Designing a nanobody against a head-to-tail stopper

The target is a head-to-tail stopper, or possibly one domain of it. Its binding site combines several strands with loops that carry aromatic, polar and charged side chains.

Target sequence: MTFPAQFDVQYEKYRAGAKNAHGNAVDAWDPPVPRKVIGWGPPQSSQPEPKLAGHDREVVDIEVMVPPDWTSGHRDRITLPGEGITQQIGGVESTAGNPFGWVPGHIINVRRVDG

Starting nanobody: DVQLVESGGGLVQAGGSLRLSCAASGFTSGDILEYWGRQAPGKGREWVSGITTRLGIKAYASSVKGRFTISRDNAKNTLYLQMNNLKPEDTALYYCVKLDRVYTGGSYYSIFIDYWGQGTQVTVSS

Modelled complex:
Amino acid sequence: MTFPAQFDVQYEKYRAGAKNAHGNAVDAWDPPVPRKVIGWGPPQSSQPEPKLAGHDREVVDIEVMVPPDWTSGHRDRITLPGEGITQQIGGVESTAGNPFGWVPGHIINVRRVDG
Amino acid sequence: DVQLVESGGGLVQAGGSLRLSCAASGFTSGDILEYWGRQAPGKGREWVSGITTRLGIKAYASSVKGRFTISRDNAKNTLYLQMNNLKPEDTALYYCVKLDRVYTGGSYYSIFIDYWGQGTQVTVSS
Repeated sequence: MTFPAQFDVQYEKYRAGAKNAHGNAVDAWDPPVPRKVIGWGPPQSSQPEPKLAGHDREVVDIEVMVPPDWTSGHRDRITLPGEGITQQIGGVESTAGNPFGWVPGHIINVRRVDG
Repeated sequence: DVQLVESGGGLVQAGGSLRLSCAASGFTSGDILEYWGRQAPGKGREWVSGITTRLGIKAYASSVKGRFTISRDNAKNTLYLQMNNLKPEDTALYYCVKLDRVYTGGSYYSIFIDYWGQGTQVTVSS
């Protein structure tokens, strides 16, 4: 029992350990592939302060609800229609473990990428 | 404390309709998921329908799809279940559940806490 994943996005997996032609470490991502998500919106909070995530406590701009079989990780990129390129902060926040055994989807936290 | 109060249950003939309501009181802002569950006498708990609080994306158990409609009034913080074409097998105690996210140690980890009400009885006679 899952929510319909009806919105197309572009997903780019982060490639740790990439190097340029001079052997210097660089950030790199795999080519974009289409994936589907349930939806997205501003972070939900009862507090007026910005939501922070990850070890570096980055500001979360958008929460993305993803299907239960979704896999992704820190620094992966997701291009959302109308929001541009975003980058995942931290891991997938699982909704599993509720007392009914229902897994409707998961949450990922993203920030907008400038530029 | 957060409280959820279900209402709208009752006795109805097969083929009839009922609309259930779940009013939240207290501090239920920030939740991301709400749903209706039911439990018939001597049976386990059954998930019926769910809705994402902000996006309004809906899901239904196969046994009720096409007959039940979940909805939410965000301004009133109230969850609804419109139940049409009711059948005797729909007889159960219906309860609403909210999954609320609570952040601990900043935003790196979150915990979901379930809140649920005491339920409202629906009885469908043949």

Residues are numbered sequentially along each chain, not by an antibody scheme. The nanobody meets the site with its three binding loops, CDR1 to CDR3, and part of its framework. Every structure and binding change here is a computed prediction, not a measurement.

What does I51F, a larger side chain in CDR2, do to the starting design?

Result: predicted affinity is about the same. Either side chain only grazes target Phe3, so the extra bulk seems to find little use. The starting design remains the running best.

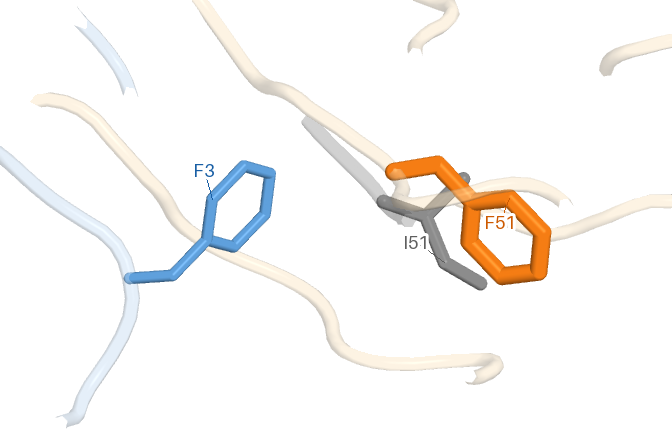
I51F beside target Phe3, with the old side chain gray, the new one orange and the target blue. Throughout, dashed lines are the polar contacts of just the one model drawn; only those that persist from model to model count as bonds in the text.

What about R54F and L55H, which put two rings into CDR2?

Result: computed binding goes up sharply, and this becomes the running best. Binder Arg54 lies against target Pro42 and Gln44, whereas Phe54 rests on the strand residues Trp40 and Gly41. Binder His55 keeps leucine's contact with target Gly39 and trades Trp40 for Phe7. Glycines leave backbone exposed, which plausibly suits flat rings, though this round cannot divide the credit.

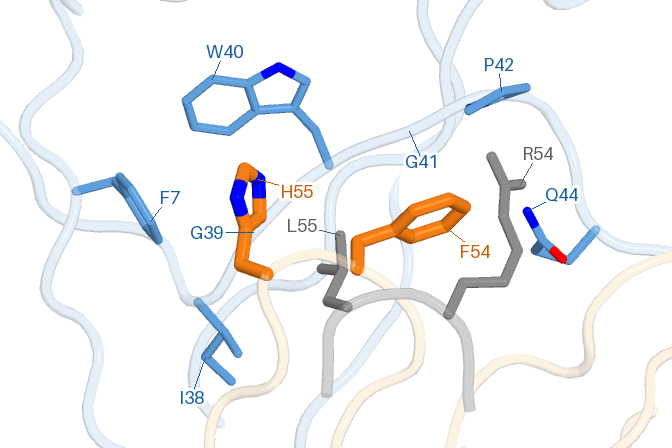
R54F and L55H with target Phe7, Gly39, Trp40, Gly41, Pro42 and Gln44.

How do I51R and K58E in CDR2 fare with D100F and D114E in CDR3?

Result: predicted affinity is far lower, and the changes are dropped. Beforehand, binder Asp114 rests on target Asn98 and Pro99, while the other three positions make little contact. The variant cannot be placed reliably on the target, so the cause remains open.

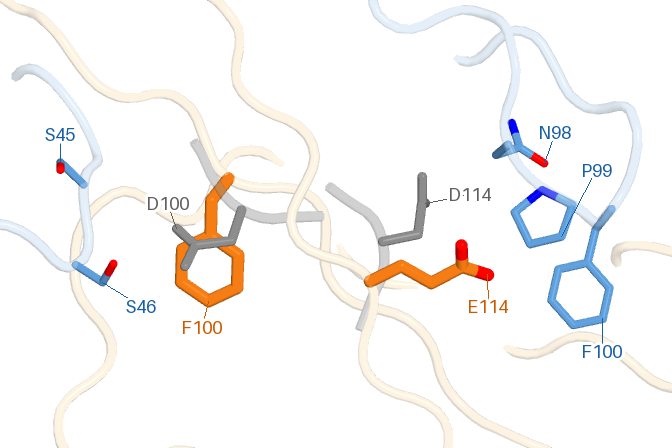
D114E and D100F, overlaid on the earlier pose, with target Ser45, Ser46, Asn98, Pro99 and Phe100.

Does removing a CDR1 charge with D31S matter?

Result: computed binding holds roughly level, so the running best stands. Aspartate and serine both just brush target Gln44. Contacts appear elsewhere, including a hydrogen bond from binder Thr28 to the backbone of target Gln47, without clear benefit.

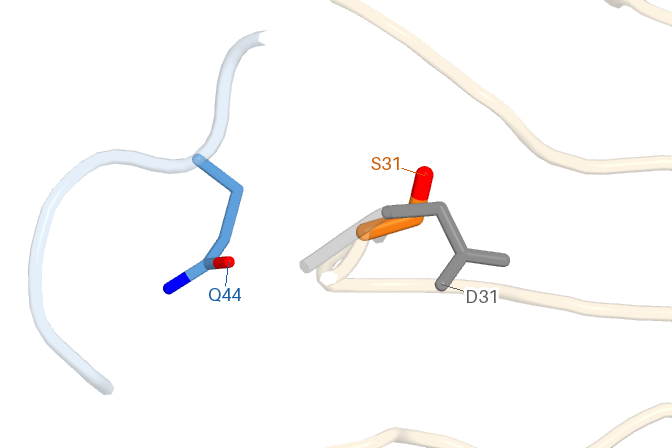
D31S beside target Gln44.

What follows from T52W and A59P in CDR2, plus D100T and Y108D in CDR3?

Result: computed binding goes down steeply, and none is kept. In the running best, binder Thr52 and Ala59 touch target Phe3, and binder Tyr108 touches target Arg57. The variant has no dependable bound arrangement. Tryptophan might crowd the interface or proline distort the backbone, but neither is tested alone.

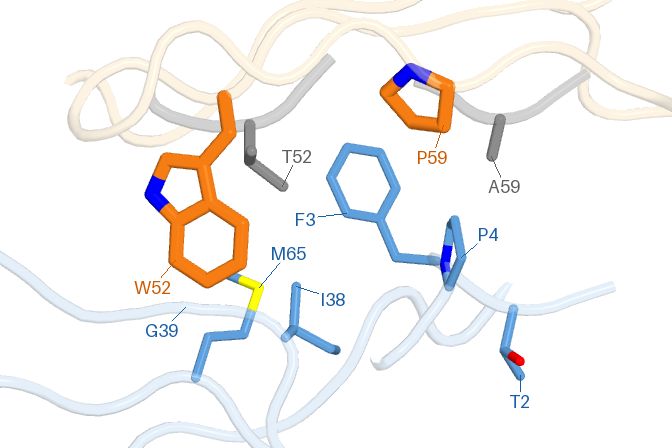
T52W and A59P with target Thr2, Phe3, Pro4, Ile38 and Met65.

What if G30S in CDR1 accompanies I51L in CDR2?

Result: predicted affinity is lower, and the pair is set aside. Binder Ser30 settles against target Gln44, which glycine hardly reaches, and Leu51 stays at the fringe of target Phe3. Contacts shift elsewhere: binder Leu33, for instance, gains target Thr95 and loses Trp102. These mixed shifts do not clearly explain the decline.

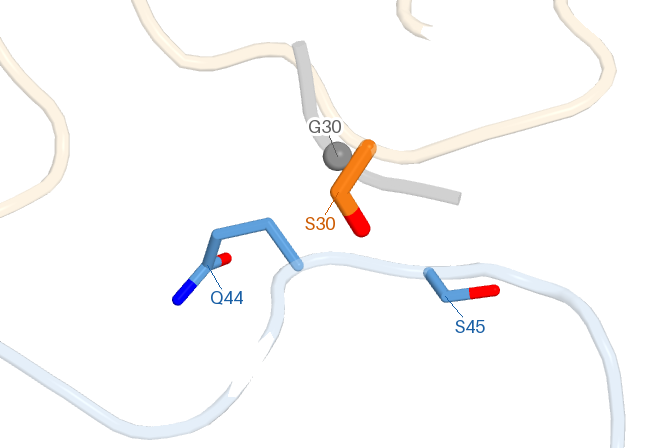
G30S with target Gln44 and Ser45, the old binder overlaid on the new pose.

What happens with Y108R, a new positive charge in CDR3?

Result: predicted affinity is higher, giving a new running best. Tyrosine leans on target Arg57, while arginine scarcely meets it. A backbone hydrogen bond also forms between binder Gly30 and target Ser45. The local contact does not explain the gain, which may be indirect.

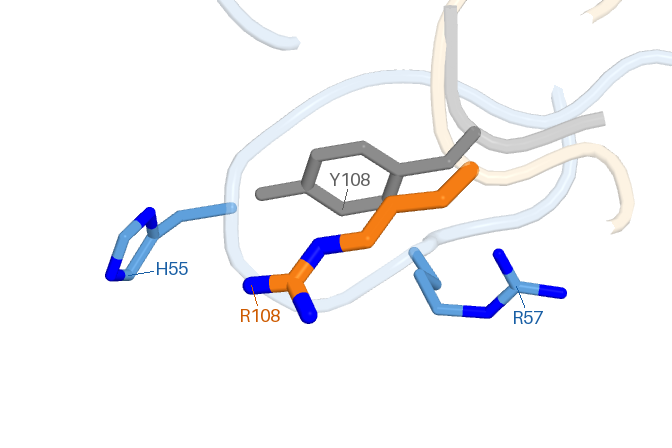
Y108R with target His55 and Arg57.

How does the design respond to D31S, I57V, G106D and S107G, spread over all three loops?

Result: computed binding goes up, and all four carry forward. The smaller Val57 retains contact with target Phe3 and Pro4. Binder Ser31 and Asp106 remain peripheral, and Gly107 gives up a backbone hydrogen bond to target Arg57. Meanwhile binder Phe54 gains target Pro42, and binder His55 gains target Trp40. CDR2 may sit more snugly, but no single change can claim the improvement.

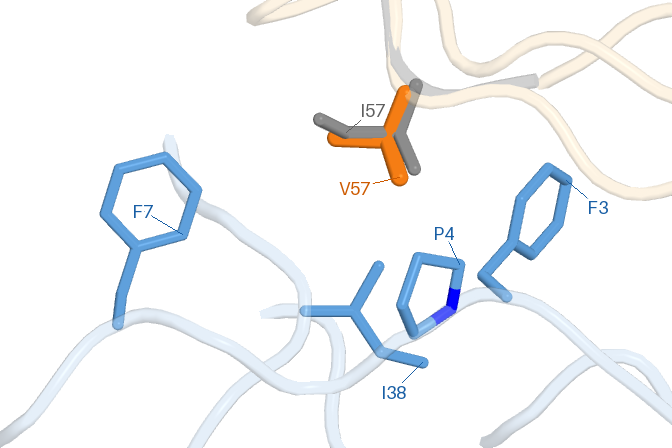
I57V with target Phe3, Pro4, Phe7 and Ile38.

What comes of pairing Y35F in CDR1 with F54L in CDR2?

Result: predicted affinity is much lower, so neither stays. Binder Phe35 keeps tyrosine's contacts with target Phe100 and Trp102 and adds Asn98. Leu54 still reaches target Trp40 and Gly41 but loses Pro42, and binder Arg45 loses its hydrogen bond to the backbone of target Pro99. The missing ring, the missing hydroxyl or both could be responsible.

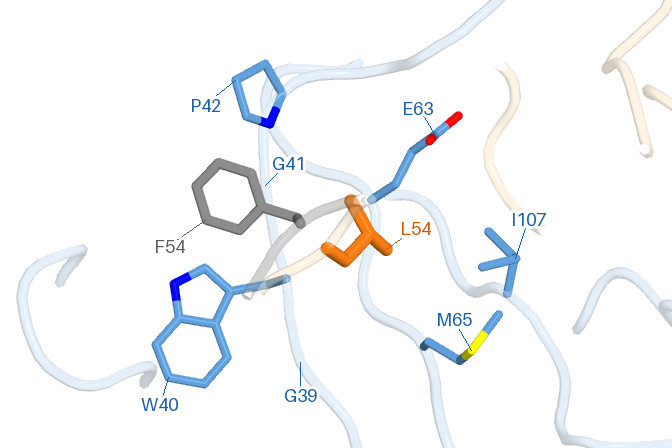
F54L with target Gly39, Trp40, Gly41 and Pro42.

And F54R with K58T, which moves a positive charge within CDR2?

Result: computed binding goes down, leaving the running best in place. Binder Arg54 keeps target Trp40 and Gly41, adds Gln44, hydrogen bonds to the Pro42 backbone and forms a salt bridge with Glu63. Binder position 58 only skims the target either way. The new polar bonds may not repay the cost of taking arginine out of water.

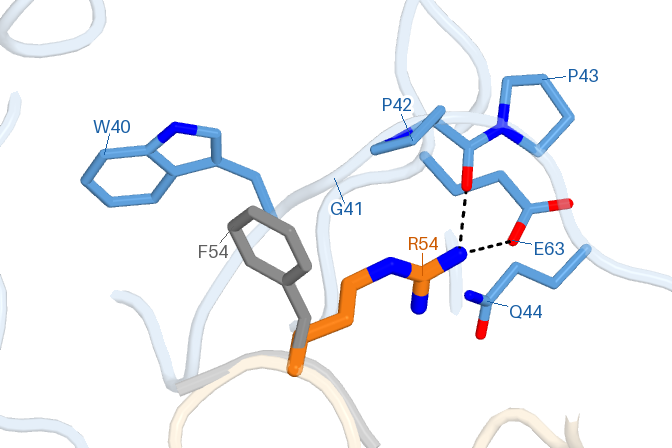
F54R with target Trp40, Gly41, Pro42, Gln44 and Glu63.

What do S31L in CDR1 and the charge reversal R101E in CDR3 bring?

Result: predicted affinity is higher, and both join the running best. Binder Arg101 forms salt bridges with target Glu63 and Glu93 but sits near the positive Lys51. Glu101 reverses this, pairing with target Lys51 and fitting against Gln44 and Ser45 while lying near both acids. Binder Leu31 makes only glancing contact, and Phe54 exchanges target Pro42 for Gly39, Gln44 and Glu63. The lysine pairing and resettled ring may outweigh the repulsion, though the two changes are not separated.

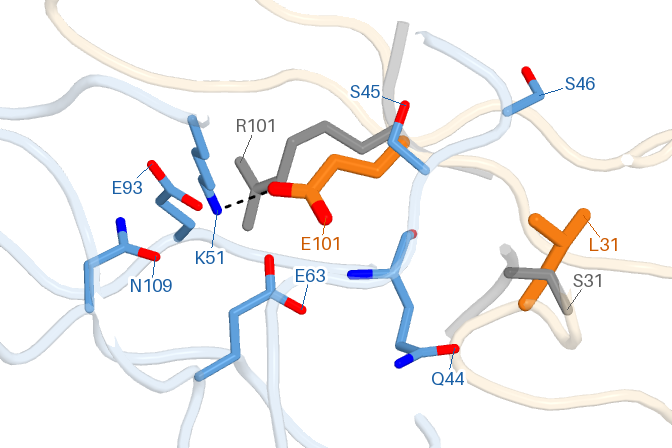
R101E and S31L with target Gln44, Ser45, Lys51, Glu63 and Glu93.

What does F54R do on its own?

Result: computed binding goes down, so Phe54 stays. Arginine keeps target Trp40 and Gly41 and hydrogen bonds to the Pro42 backbone, but gives up the ring's contacts with Gly39, Gln44 and Glu63. This isolated change suggests that broad, flat coverage suits this patch better than an added hydrogen bond.

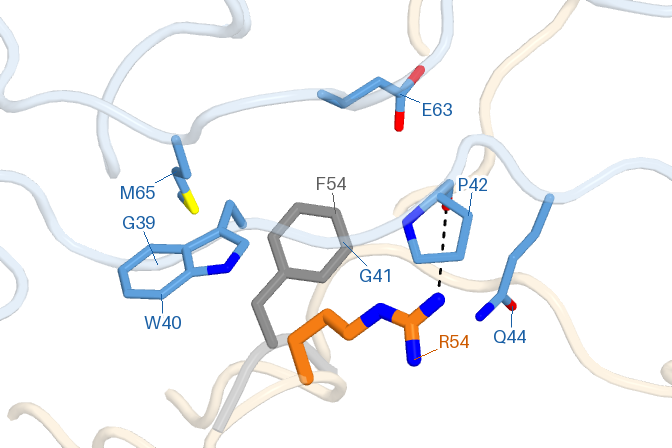
F54R with target Gly39, Trp40, Gly41, Pro42, Gln44 and Glu63.

Where do G30H and L33M in CDR1, with G50P and F54I in CDR2, lead?

Result: predicted affinity is far lower, and all are discarded. Binder His30 stays marginal, Met33 adds target Trp102, and Pro50 presses on target Phe3 and Trp102. Of the ring's target partners, Ile54 retains only Gly41. That loss is a plausible cause, as is backbone strain from proline.

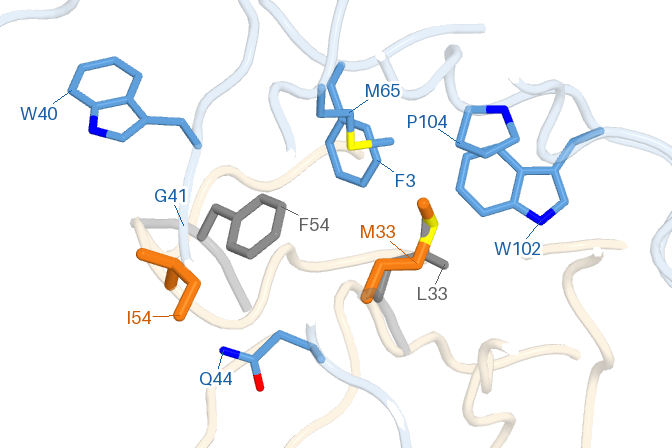
F54I and L33M with target Phe3, Trp40, Gly41, Trp102 and Pro104.

What is the effect of I32H, Y35M, F54S and Y103L across the three loops?

Result: computed binding goes down a long way, and the running best is unchanged. Binder His32 loses target Ile107, Met35 loses target Phe100, and Ser54 hardly reaches target Trp40. Leu103 keeps tyrosine's packing partners but lacks its backbone hydrogen bond to target Gln47. Each position surrenders something, so the damage may be shared.

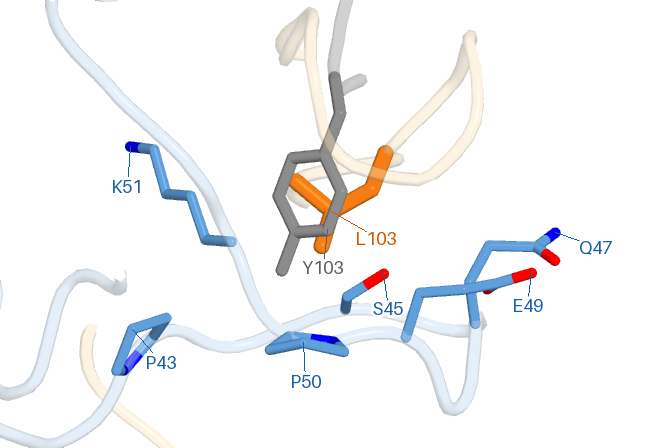
Y103L with target Ser45, Gln47 and Lys51.

How about adding bulk with G50L in CDR2 and S110T in CDR3?

Result: predicted affinity is much lower, and both are rejected. Leu50 lies against target Phe3 and Trp102, which glycine only grazes, while binder Tyr35 loses that tryptophan. Thr110 touches target Lys51 but lacks serine's backbone hydrogen bond to target Glu93. The added bulk may displace useful neighbors.

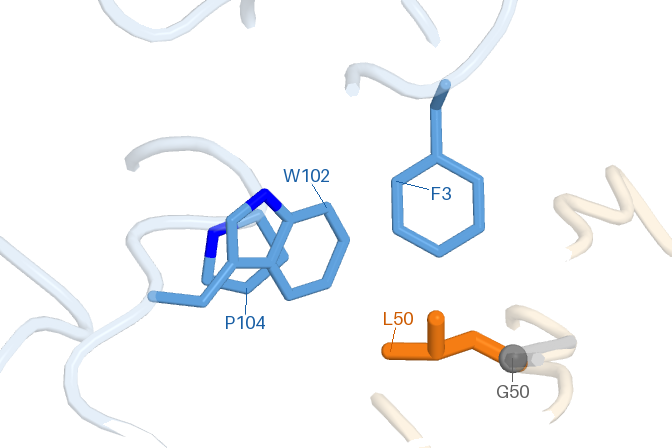
G50L with target Phe3, Trp102 and Pro104.

What do the flexible side chains of F54Q and V57M do in CDR2?

Result: computed binding goes down, and the pair is not adopted. Binder Gln54 covers only target Trp40 and Gly41, while Met57 keeps valine's contacts and adds target Gln6. That extra reach may be too little to offset losing the ring.

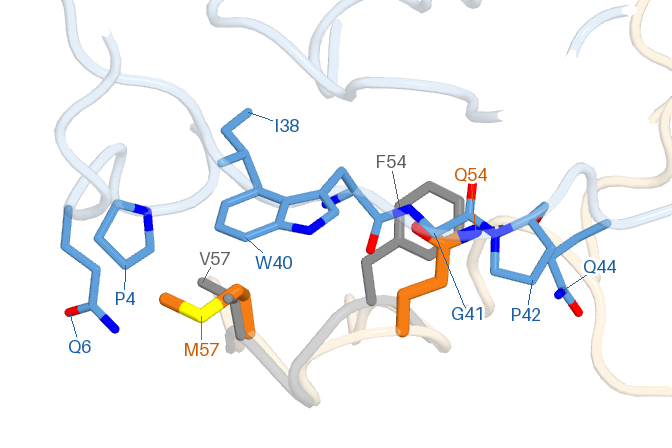
F54Q and V57M with target Pro4, Gln6, Ile38, Trp40 and Gly41.

The best design overall emerges from the S31L and R101E round, with far higher predicted affinity than the start and a confidently modelled interface. Relative to the start, it carries D31L, R54F, L55H, I57V, R101E, G106D, S107G and Y108R.

Final nanobody: DVQLVESGGGLVQAGGSLRLSCAASGFTSGLILEYWGRQAPGKGREWVSGITTFHGVKAYASSVKGRFTISRDNAKNTLYLQMNNLKPEDTALYYCVKLDEVYTGDGRYSIFIDYWGQGTQVTVSS

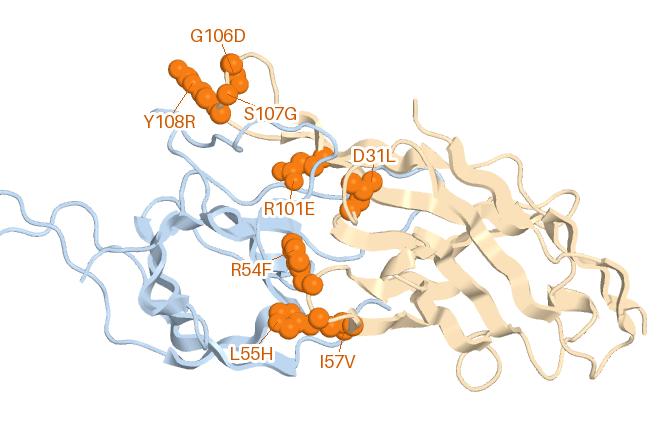
The final complex, with the target pale blue, the binder pale orange and the changed side chains as orange spheres.

What, then, does this target want? The predictions favor phenylalanine at binder position 54, over the target strand from Gly39 to Gly41, accompanied by histidine at 55 and a compact hydrophobic residue at 57. In CDR3, they favor arginine at 108 and a design in which Glu101 pairs with target Lys51 while Tyr103 lies along the same target loop. Binder Leu33, Tyr35, Trp47, Tyr95 and Trp116 supply hydrophobic cover for the patch around target Phe3, Phe100 and Trp102, although none is tested alone.

The predictions disfavor every variant that replaces binder Phe54, even those offering new polar bonds. With less certainty, because the changes come in groups, they also argue against replacing binder Tyr35 or enlarging Gly50.